# Changing a minibinder against a DUF11 domain-containing protein

The target, a DUF11 domain-containing protein from Arthrobacter: MTEPPSESSPPTTAPSLPTDVSTSLNAIDALQDHTCAAGPDGQWTFKGTLVNSSDKAKTYTVAIAVTVGAAVQGHALITETVQAGKSAEVSAENFAKTTGQTGTCEPVVSVEDAS

The starting binder: NLAARRLRRLMREIRRYIRESHDLIMELKRAGDREGLFKLYGDILNVAVNLRQDVRELAKDAPDSDRDEVDRAIKEAMKDLHDLLTLIEEILNQ

This is the structural model for those sequences.
């Protein structure tokens, strides 16, 4: 190999993000006691508890992806509305599969008022 | 009316983003550019996780008469983003 890759992709018309789309907010603190792990058959399960400590009903979106290096093994998107002062358990089963490799799983959470 | 215009613009831009992302996925697949596909996957996932929050923030200042259309558009966009993520996964796991 003569050099490390100078670009990972050609210069393309990468899509412009919509003007008002956030790219940095993460309400992960609302997601308590979460786990994301492969079972004996290599199938991934996510479990966690969304805690709404506010005085308004909130709708949460949880995105989870399992990766092995630069390979993506699967994803889950969960939407859950949690009433003021309440908690709700959320889960995704069999949303990714790995075969003997160590996978990485990191959830990302967004939140909005439910009304 | 300003909030309603911003909301309609956002919905148009989301549909454009989905269309352009699909085209880019196919271009990157043809080029065998796995690193580009992986980066695009992360970008699309981030859009999907934030979509409802961003649309609902703009919608709170718009007339209530638009609510059913907004909810339908969000559902359609989330399905399309899910399909893009699945498409990239299929390509990268080939």
């Amino acid at each position: 190999m003569t050099e490390p890759p100078s670009e990972s992709s050609p210069p393309t018309t990468a899509p412009s993000l919509p003007t008002d789309v956030s790219t940095s907010l993460n309400a992960i603190d609302a997601l308590q006691d979460h786990t994301c792990a492969a079972g004996p058959d290599g199938q991934w399960t996510f479990k966690g508890t969304l805690v709404n400590s506010s005085d308004k009903a909130k709708t949460y979106t949880v995105a989870i992806a399992v990766t092995v290096g630069a390979a993506v093994q699967g994803h889950a998107l969960i939407t859950e509305t949690v009433q003021a002062g309440k908690s709700a358990e959320v889960s995704a089963e069999n949303f990714a599969k790995t075969t003997g490799q160590t996978g990485t799983c990191e959830p990302v959470v967004s939140v909005e008022d439910a009304s | 009316n300003l909030a309603a215009r911003r909301l309609r613009r956002l919905m148009r831009e989301i549909r454009r983003y989905i269309r352009e992302s699909h085209d880019l996925i196919m271009e990157l697949k043809r080029a065998g550019d796995r690193e580009g596909l992986f980066k695009l996957y992360g970008d699309i996932l981030n859009v999907a996780v934030n979509l409802r929050q961003d649309v609902r923030e703009l919608a709170k200042d718009a007339p209530d008469s638009d609510r059913d259309e907004v909810d339908r558009a969000i559902k359609e966009a989330m399905k399309d983003l899910h399909d893009l993520l699945t498409l990239i996964e299929e390509i990268l796991n080939q």

Every structure and every change in binding described here is predicted, not measured.

## The far ends of helices 2 and 3

Q: Is complex formation with the target predicted to be favoured or disfavoured by Q53R?

A: Favoured. On binder helix 2, Q53 rests against target V111 and hydrogen-bonds to its backbone. Arginine gives up that bond but still touches V111, and it also reaches target E112 and hydrogen-bonds to target S22. A longer, positive side chain plausibly suits a site beside a glutamate. This mutant becomes the parent, the best design so far, on which the next change is made.

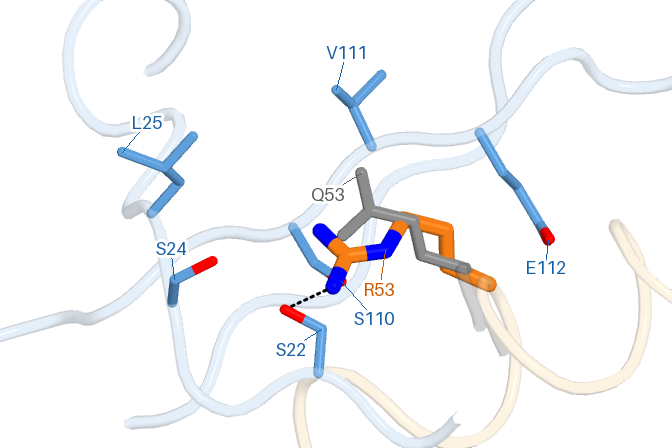
Q53R, with the old side chain in gray, the new one in orange, and target residues including S22, V111 and E112 in blue. Dashes in these pictures mark polar contacts in a single prediction; the text goes by what most predictions agree on, which may be fewer bonds.

Q: Is R56D expected to be affinity-enhancing or affinity-reducing?

A: Expected to be reducing. Binder R56, a turn further along helix 2, lies against target E112. Aspartate still touches that glutamate, but now negative charge sits beside negative charge, and repulsion is the likely cost. The hydrogen bonds from binder R16 and R53 to target S16 and S22 also disappear. R56 stays.

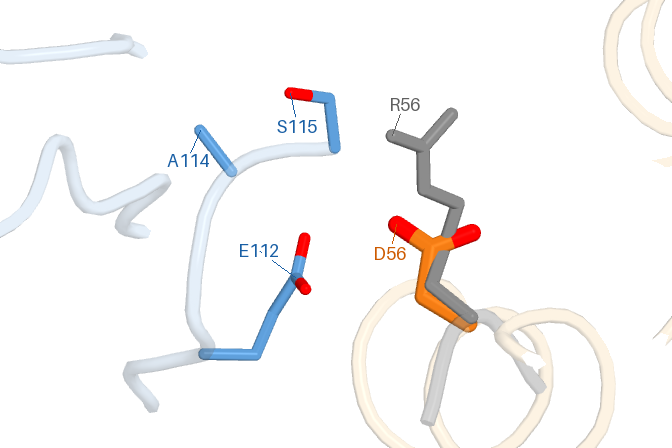
R56D beside target E112, A114 and S115.

Q: Might the E89L mutant be expected to bind the target more poorly?

A: Yes, much poorer binding is expected. On binder helix 3, E89 sits against target V72 and G74 and hydrogen-bonds to both the backbone and side chain of target H75. A leucine side chain cannot make those bonds, which may be the trouble. The mutant cannot be placed reliably on the target, so its own contacts are unknown. E89 stays.

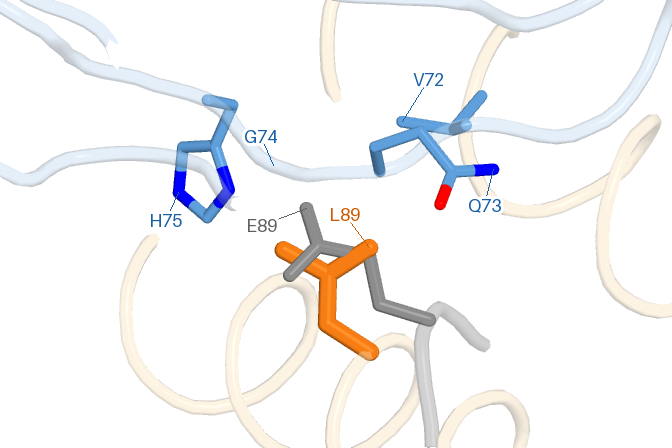
E89L with target V72, Q73, G74 and H75.

Q: Would swapping the parent for the L58E mutant improve predicted binding?

A: Yes, an improvement is predicted. Binder L58, late in helix 2, only grazes target D20, and glutamate makes no lasting contact with the target. The hydrogen bonds from binder R16 and R53 to target S16 and S22 are lost here too, so the contacts do not explain the gain. L58E joins Q53R in the parent.

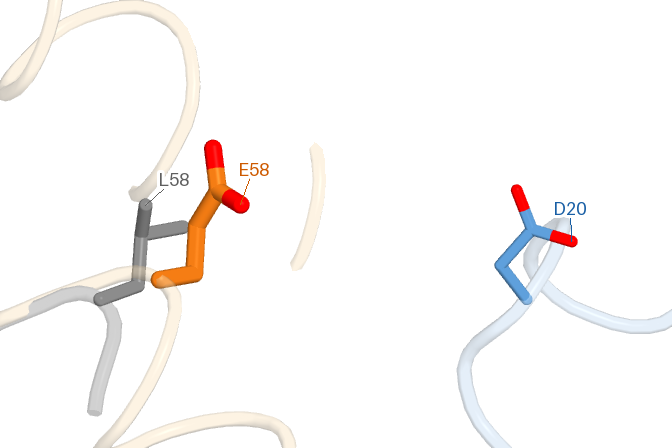
L58E near target D20.

Q: Does N93S favour or disfavour the modelled complex?

A: Neither; predicted formation is about the same. Binder N93, at the end of helix 3, hydrogen-bonds to the backbone of target V72. The shorter serine has no stable contact, while binder R56 gains a bond to the backbone of target A114. Either the asparagine's bond matters little or the new one offsets it. The parent keeps N93.

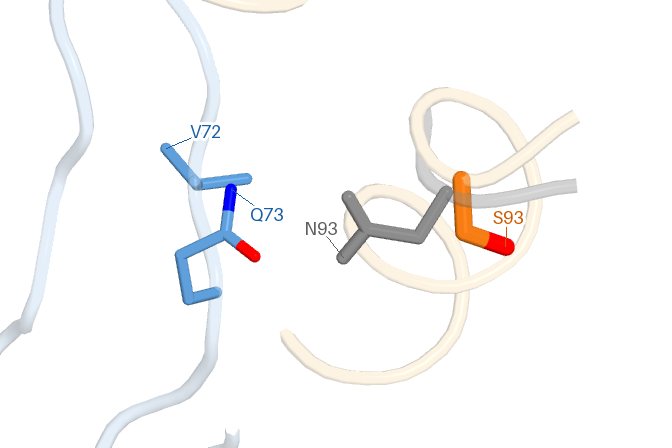
N93S beside target V72 and Q73.

Q: Should we expect R53E to raise or lower affinity?

A: It is expected to lower it greatly. In the current parent, R53 hydrogen-bonds to the backbone of target T23 and leans on target E112. Glutamate merely brushes target S110, V111 and E112, and binder R52 loses its contact with E112 as well. Arginine beats glutamine here and glutamate falls far behind arginine, which suggests a preference for positive charge. R53 stays.

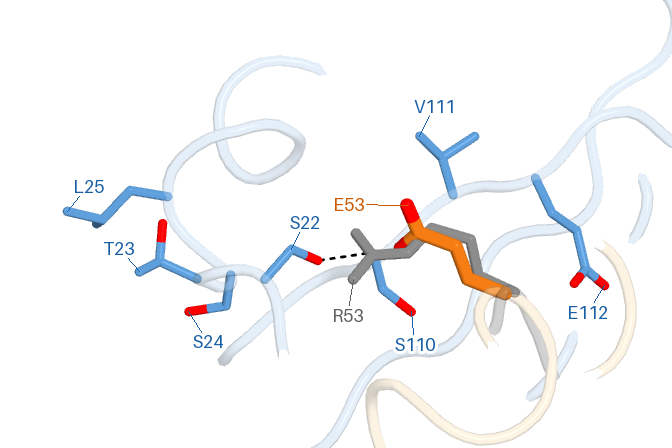
R53E among target residues including T23, S110, V111 and E112.

## The middle of helix 2 and the patch around target V72

Q: Might V49A be expected to weaken binding?

A: No; this mutant should bind better. Binder V49, midway along helix 2, contacts T61, A63 and V108 on the target's strands. Of these, alanine keeps only V108, and the hydrogen bond from its backbone to target S110 survives. Meanwhile binder R53 gains contact with target S110 and V111, so a smaller side chain may let the helix settle more comfortably. V49A is carried forward.

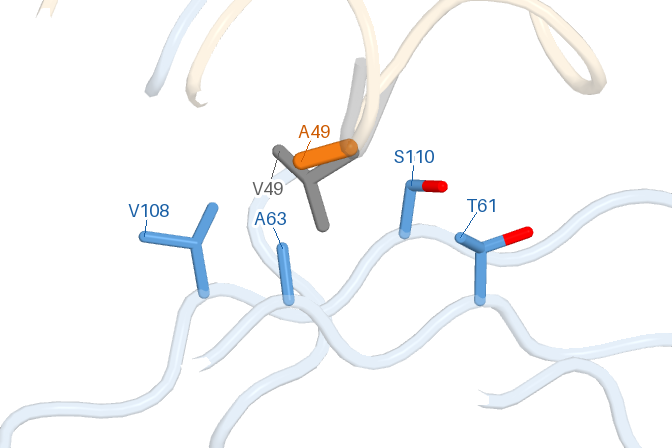
V49A facing target T61, A63, V108 and S110.

Q: Would replacing the parent with the A49H mutant improve modelled binding?

A: No, a large setback is predicted. Histidine keeps the alanine's contacts, adds packing against target A63, V109 and S110, and hydrogen-bonds to the backbone of the latter two. Elsewhere, helix 1 gains contacts and binder L92 leaves target V72. More contacts need not mean a better fit: alanine, valine and histidine rank in order of increasing size, suggesting a tight space. A49 stays.

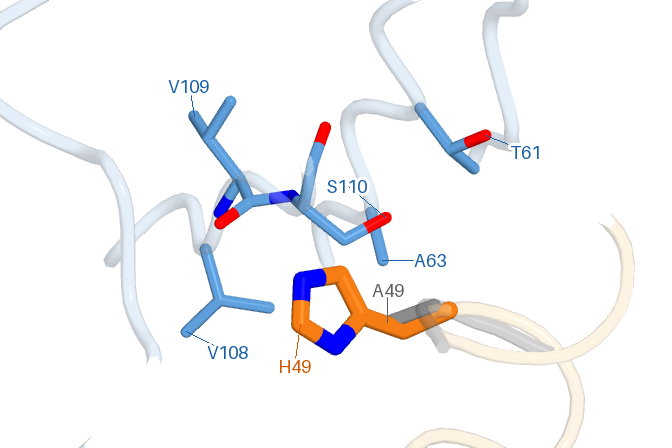
A49H with target A63, V108, V109 and S110.

Q: Is complex formation predicted to be favoured or disfavoured by E89K?

A: Disfavoured. Lysine on helix 3 touches target V72 and Q73 but lacks the glutamate's hydrogen bonds to target H75. Binder H82 also loses its bond to H75, although binder Y41 gains one. Since both leucine and lysine fall short, the site seems to want a hydrogen-bond acceptor. The parent keeps E89.

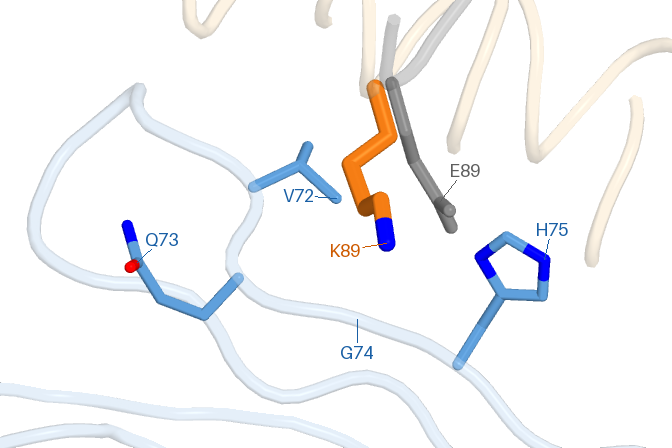
E89K beside target V72, Q73, G74 and H75.

Q: Is Y41L expected to enhance or reduce affinity?

A: Expected to reduce it sharply. Binder Y41, early in helix 2, lies across target A65 and V72, whereas leucine reaches only V72. Binder R53 also loses contact with target S110 and V111, and binder L92 with V72. Leucine is hydrophobic, but it apparently cannot replace the reach and flat face of tyrosine. Y41 stays.

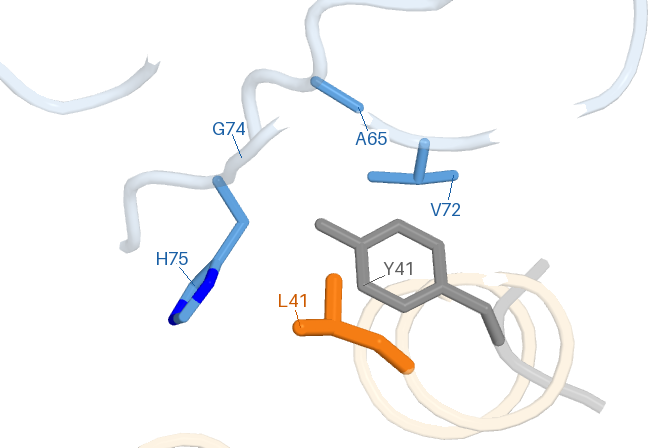
Y41L with target A65, V72, G74 and H75.

Q: Might the F38W mutant be expected to bind more poorly?

A: Yes, far poorer binding is expected. Binder F38, near the start of helix 2, nestles against target T67, A70 and V72, where a loop joins two strands. Tryptophan touches the same residues, so the contacts do not account for the drop. Its larger ring may fit awkwardly, but that is conjecture. F38 stays.

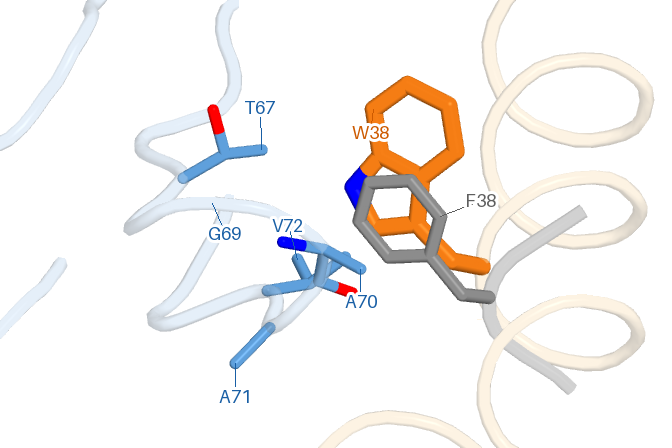
F38W against target T67, A70, A71 and V72.

## Helix 1 and the strand carrying target V72 and H75

Q: Would swapping the parent for the Y17L mutant improve predicted binding?

A: No, it is predicted to be a lateral move. On binder helix 1, Y17 contacts P15 and L17 in a proline-rich loop of the target. Leucine keeps only the contact with target L17, while binder M78 picks up target L77. An aromatic ring seems dispensable here. The parent is unchanged.

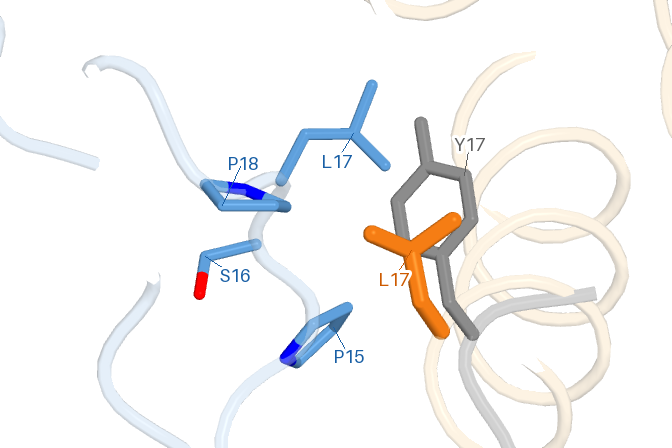
Binder change Y17L beside target P15, S16, L17 and P18.

Q: Does Y41Q favour or disfavour formation of the modelled complex?

A: It strongly disfavours it. The parent's tyrosine on helix 2 covers target A65 and V72, but with glutamine no trustworthy arrangement of the complex emerges, so there are no contacts to compare. With both a polar and an aliphatic replacement faring badly, this nonpolar patch probably needs the ring. Y41 stays.

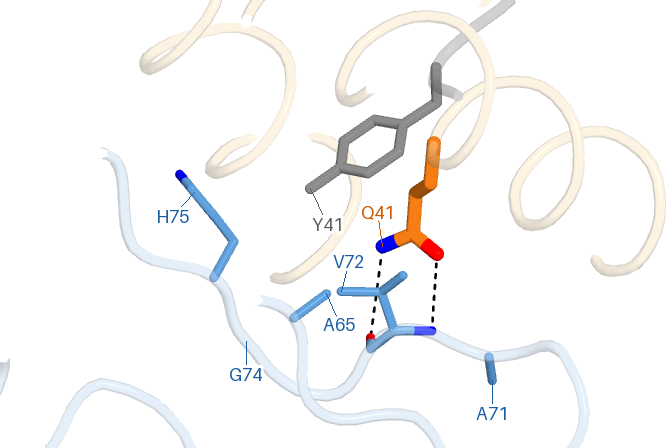
Y41Q with target residues including A65, V72 and H75.

Q: Is E20Y expected to be affinity-enhancing or affinity-reducing?

A: Expected to be neither. Binder E20, on helix 1, rests on target P15, and tyrosine does the same. Aromatic rings often stack well on proline, yet this one brings no evident benefit, suggesting that the position is undemanding. The change is not kept.

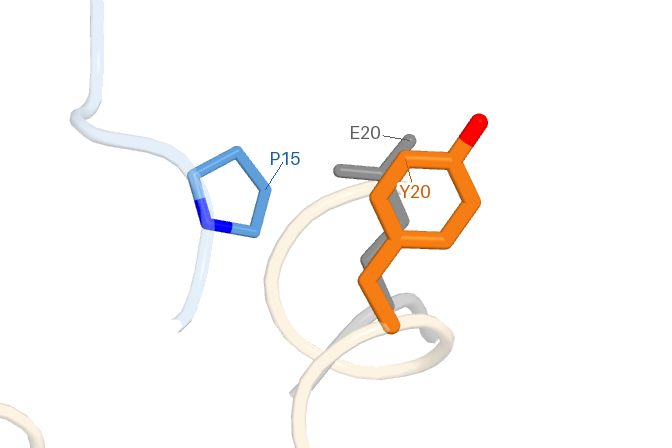
E20Y beside target P15.

Q: Should we expect poorer binding from the L85F mutant?

A: Yes, much poorer binding is expected. Binder L85, on helix 3, sits against target H75. Phenylalanine keeps that contact and extends to target L77, while binder R53 loses touch with target S110. Those shifts hardly explain so large a loss, though a rigid ring could crowd the area around H75. L85 stays.

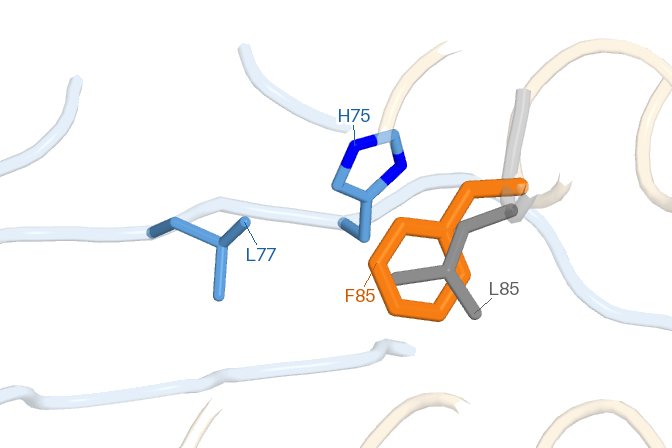
L85F facing target H75 and L77.

Q: Would trading the parent for the R16M mutant improve computed binding?

A: No, the prediction is about level. Binder R16, on helix 1, hydrogen-bonds to the backbone of target S16. Methionine holds no persistent contact, and binder R53 slips off target S110. The bond to this loop appears to be worth little, perhaps because water can readily replace it. The parent keeps R16.

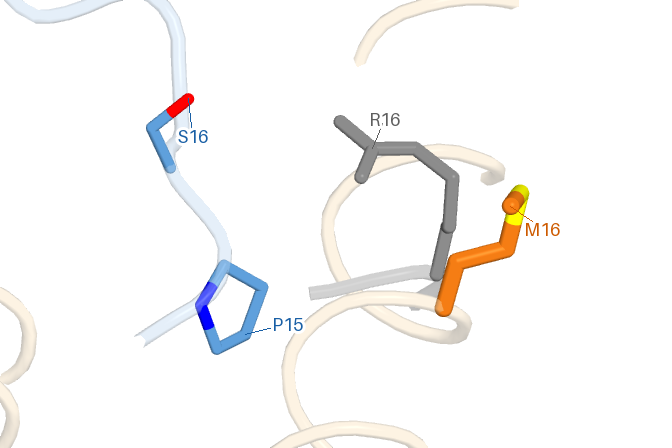
R16M near target P15 and S16.

Q: Is predicted complex formation favoured or disfavoured by I14V?

A: Neither; it is essentially unaffected. Binder I14 lies against target P18, while the shorter valine only skims target L17. Together with the other changes on helix 1, this suggests that its individual contacts with the target's loop count for little. I14 stays.

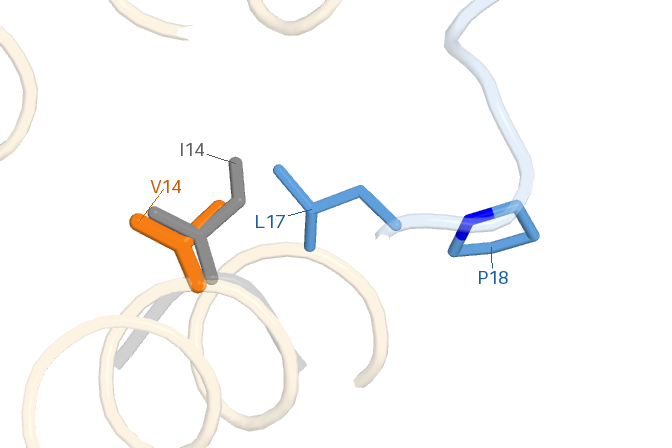
I14V beside target L17 and P18.

## Helix 2 across the target's strands

Q: Should we expect L45F to raise or lower affinity?

A: It is expected to raise it. Binder L45, on helix 2, touches only target A63. Phenylalanine spreads over target A63, I64, A65 and V108, although binder L92 loses contact with target V72. The small alanines probably leave a shallow hydrophobic surface that a ring covers better than leucine does. L45F enters the parent.

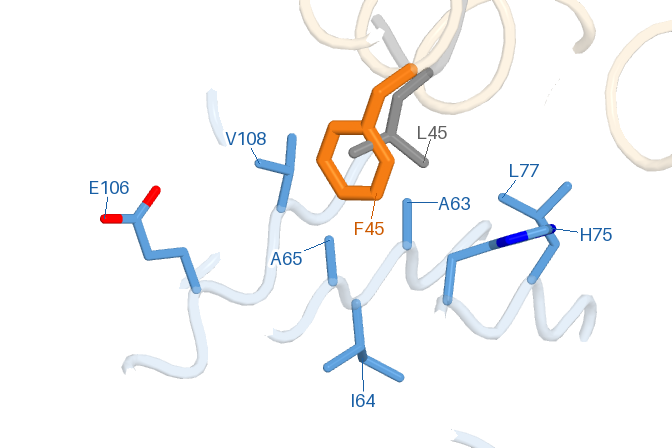
L45F over target residues including A63, I64, A65 and V108.

Q: Might the R52H mutant be expected to bind the target more poorly?

A: Yes, poorer binding is expected. Binder R52, on helix 2, spans target T79 and E112, but histidine reaches only T79. Neighbouring binder R53 also loses its bond to the backbone of target L25 and its contact with target S110. Shorter and mostly neutral, histidine is probably a worse partner for E112. R52 stays.

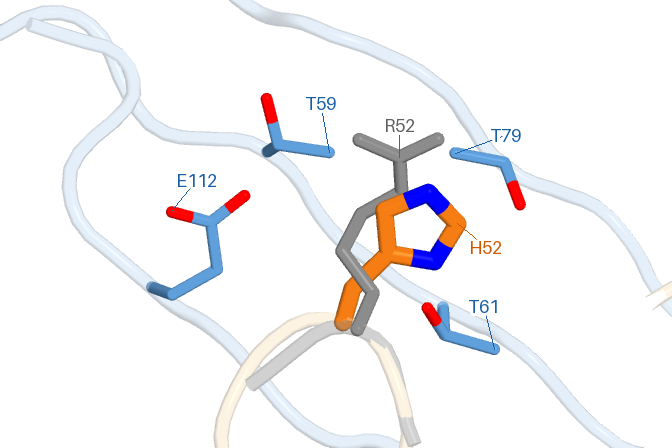
R52H with target T59, T61, T79 and E112.

## The whole interface

The best design overall is L45F/V49A/Q53R/L58E, which is predicted to bind far better than the starting binder and has a confidently modelled interface.

Its sequence: NLAARRLRRLMREIRRYIRESHDLIMELKRAGDREGLFKLYGDIFNVAANLRRDVREEAKDAPDSDRDEVDRAIKEAMKDLHDLLTLIEEILNQ

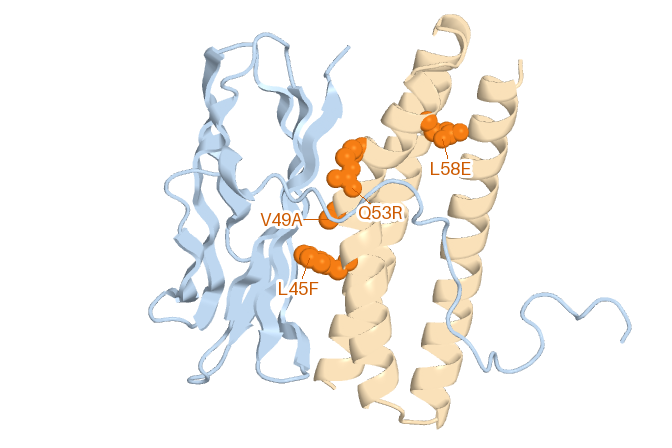
The final complex, with the target in pale blue, the binder in pale orange and the side chains of L45F/V49A/Q53R/L58E as orange spheres.

The predictions favour a binder that lays helix 2 across the target's strands with side chains of well-matched size. That means phenylalanine at binder position 45 over target A63 to A65, a small alanine at 49 against target V108, and tyrosine at 41 and phenylalanine at 38 beside target V72. They disfavour histidine at 49, leucine or glutamine at 41, and tryptophan at 38.

Around target E112, they favour long, positive arginines at binder positions 52, 53 and 56, and penalise acidic residues at 53 and 56 or histidine at 52. Glutamate is preferred to leucine at 58, off the interface, for no clear reason. At target H75, they favour the binder's hydrogen-bonding E89 over leucine or lysine, and L85 over the bulkier phenylalanine.

Binder positions 14, 16, 17, 20 and 93 each tolerate the one replacement tried. Predicted binding appears to rest mainly on a close fit over the strands, positive charge beside target E112, and hydrogen bonds to target H75.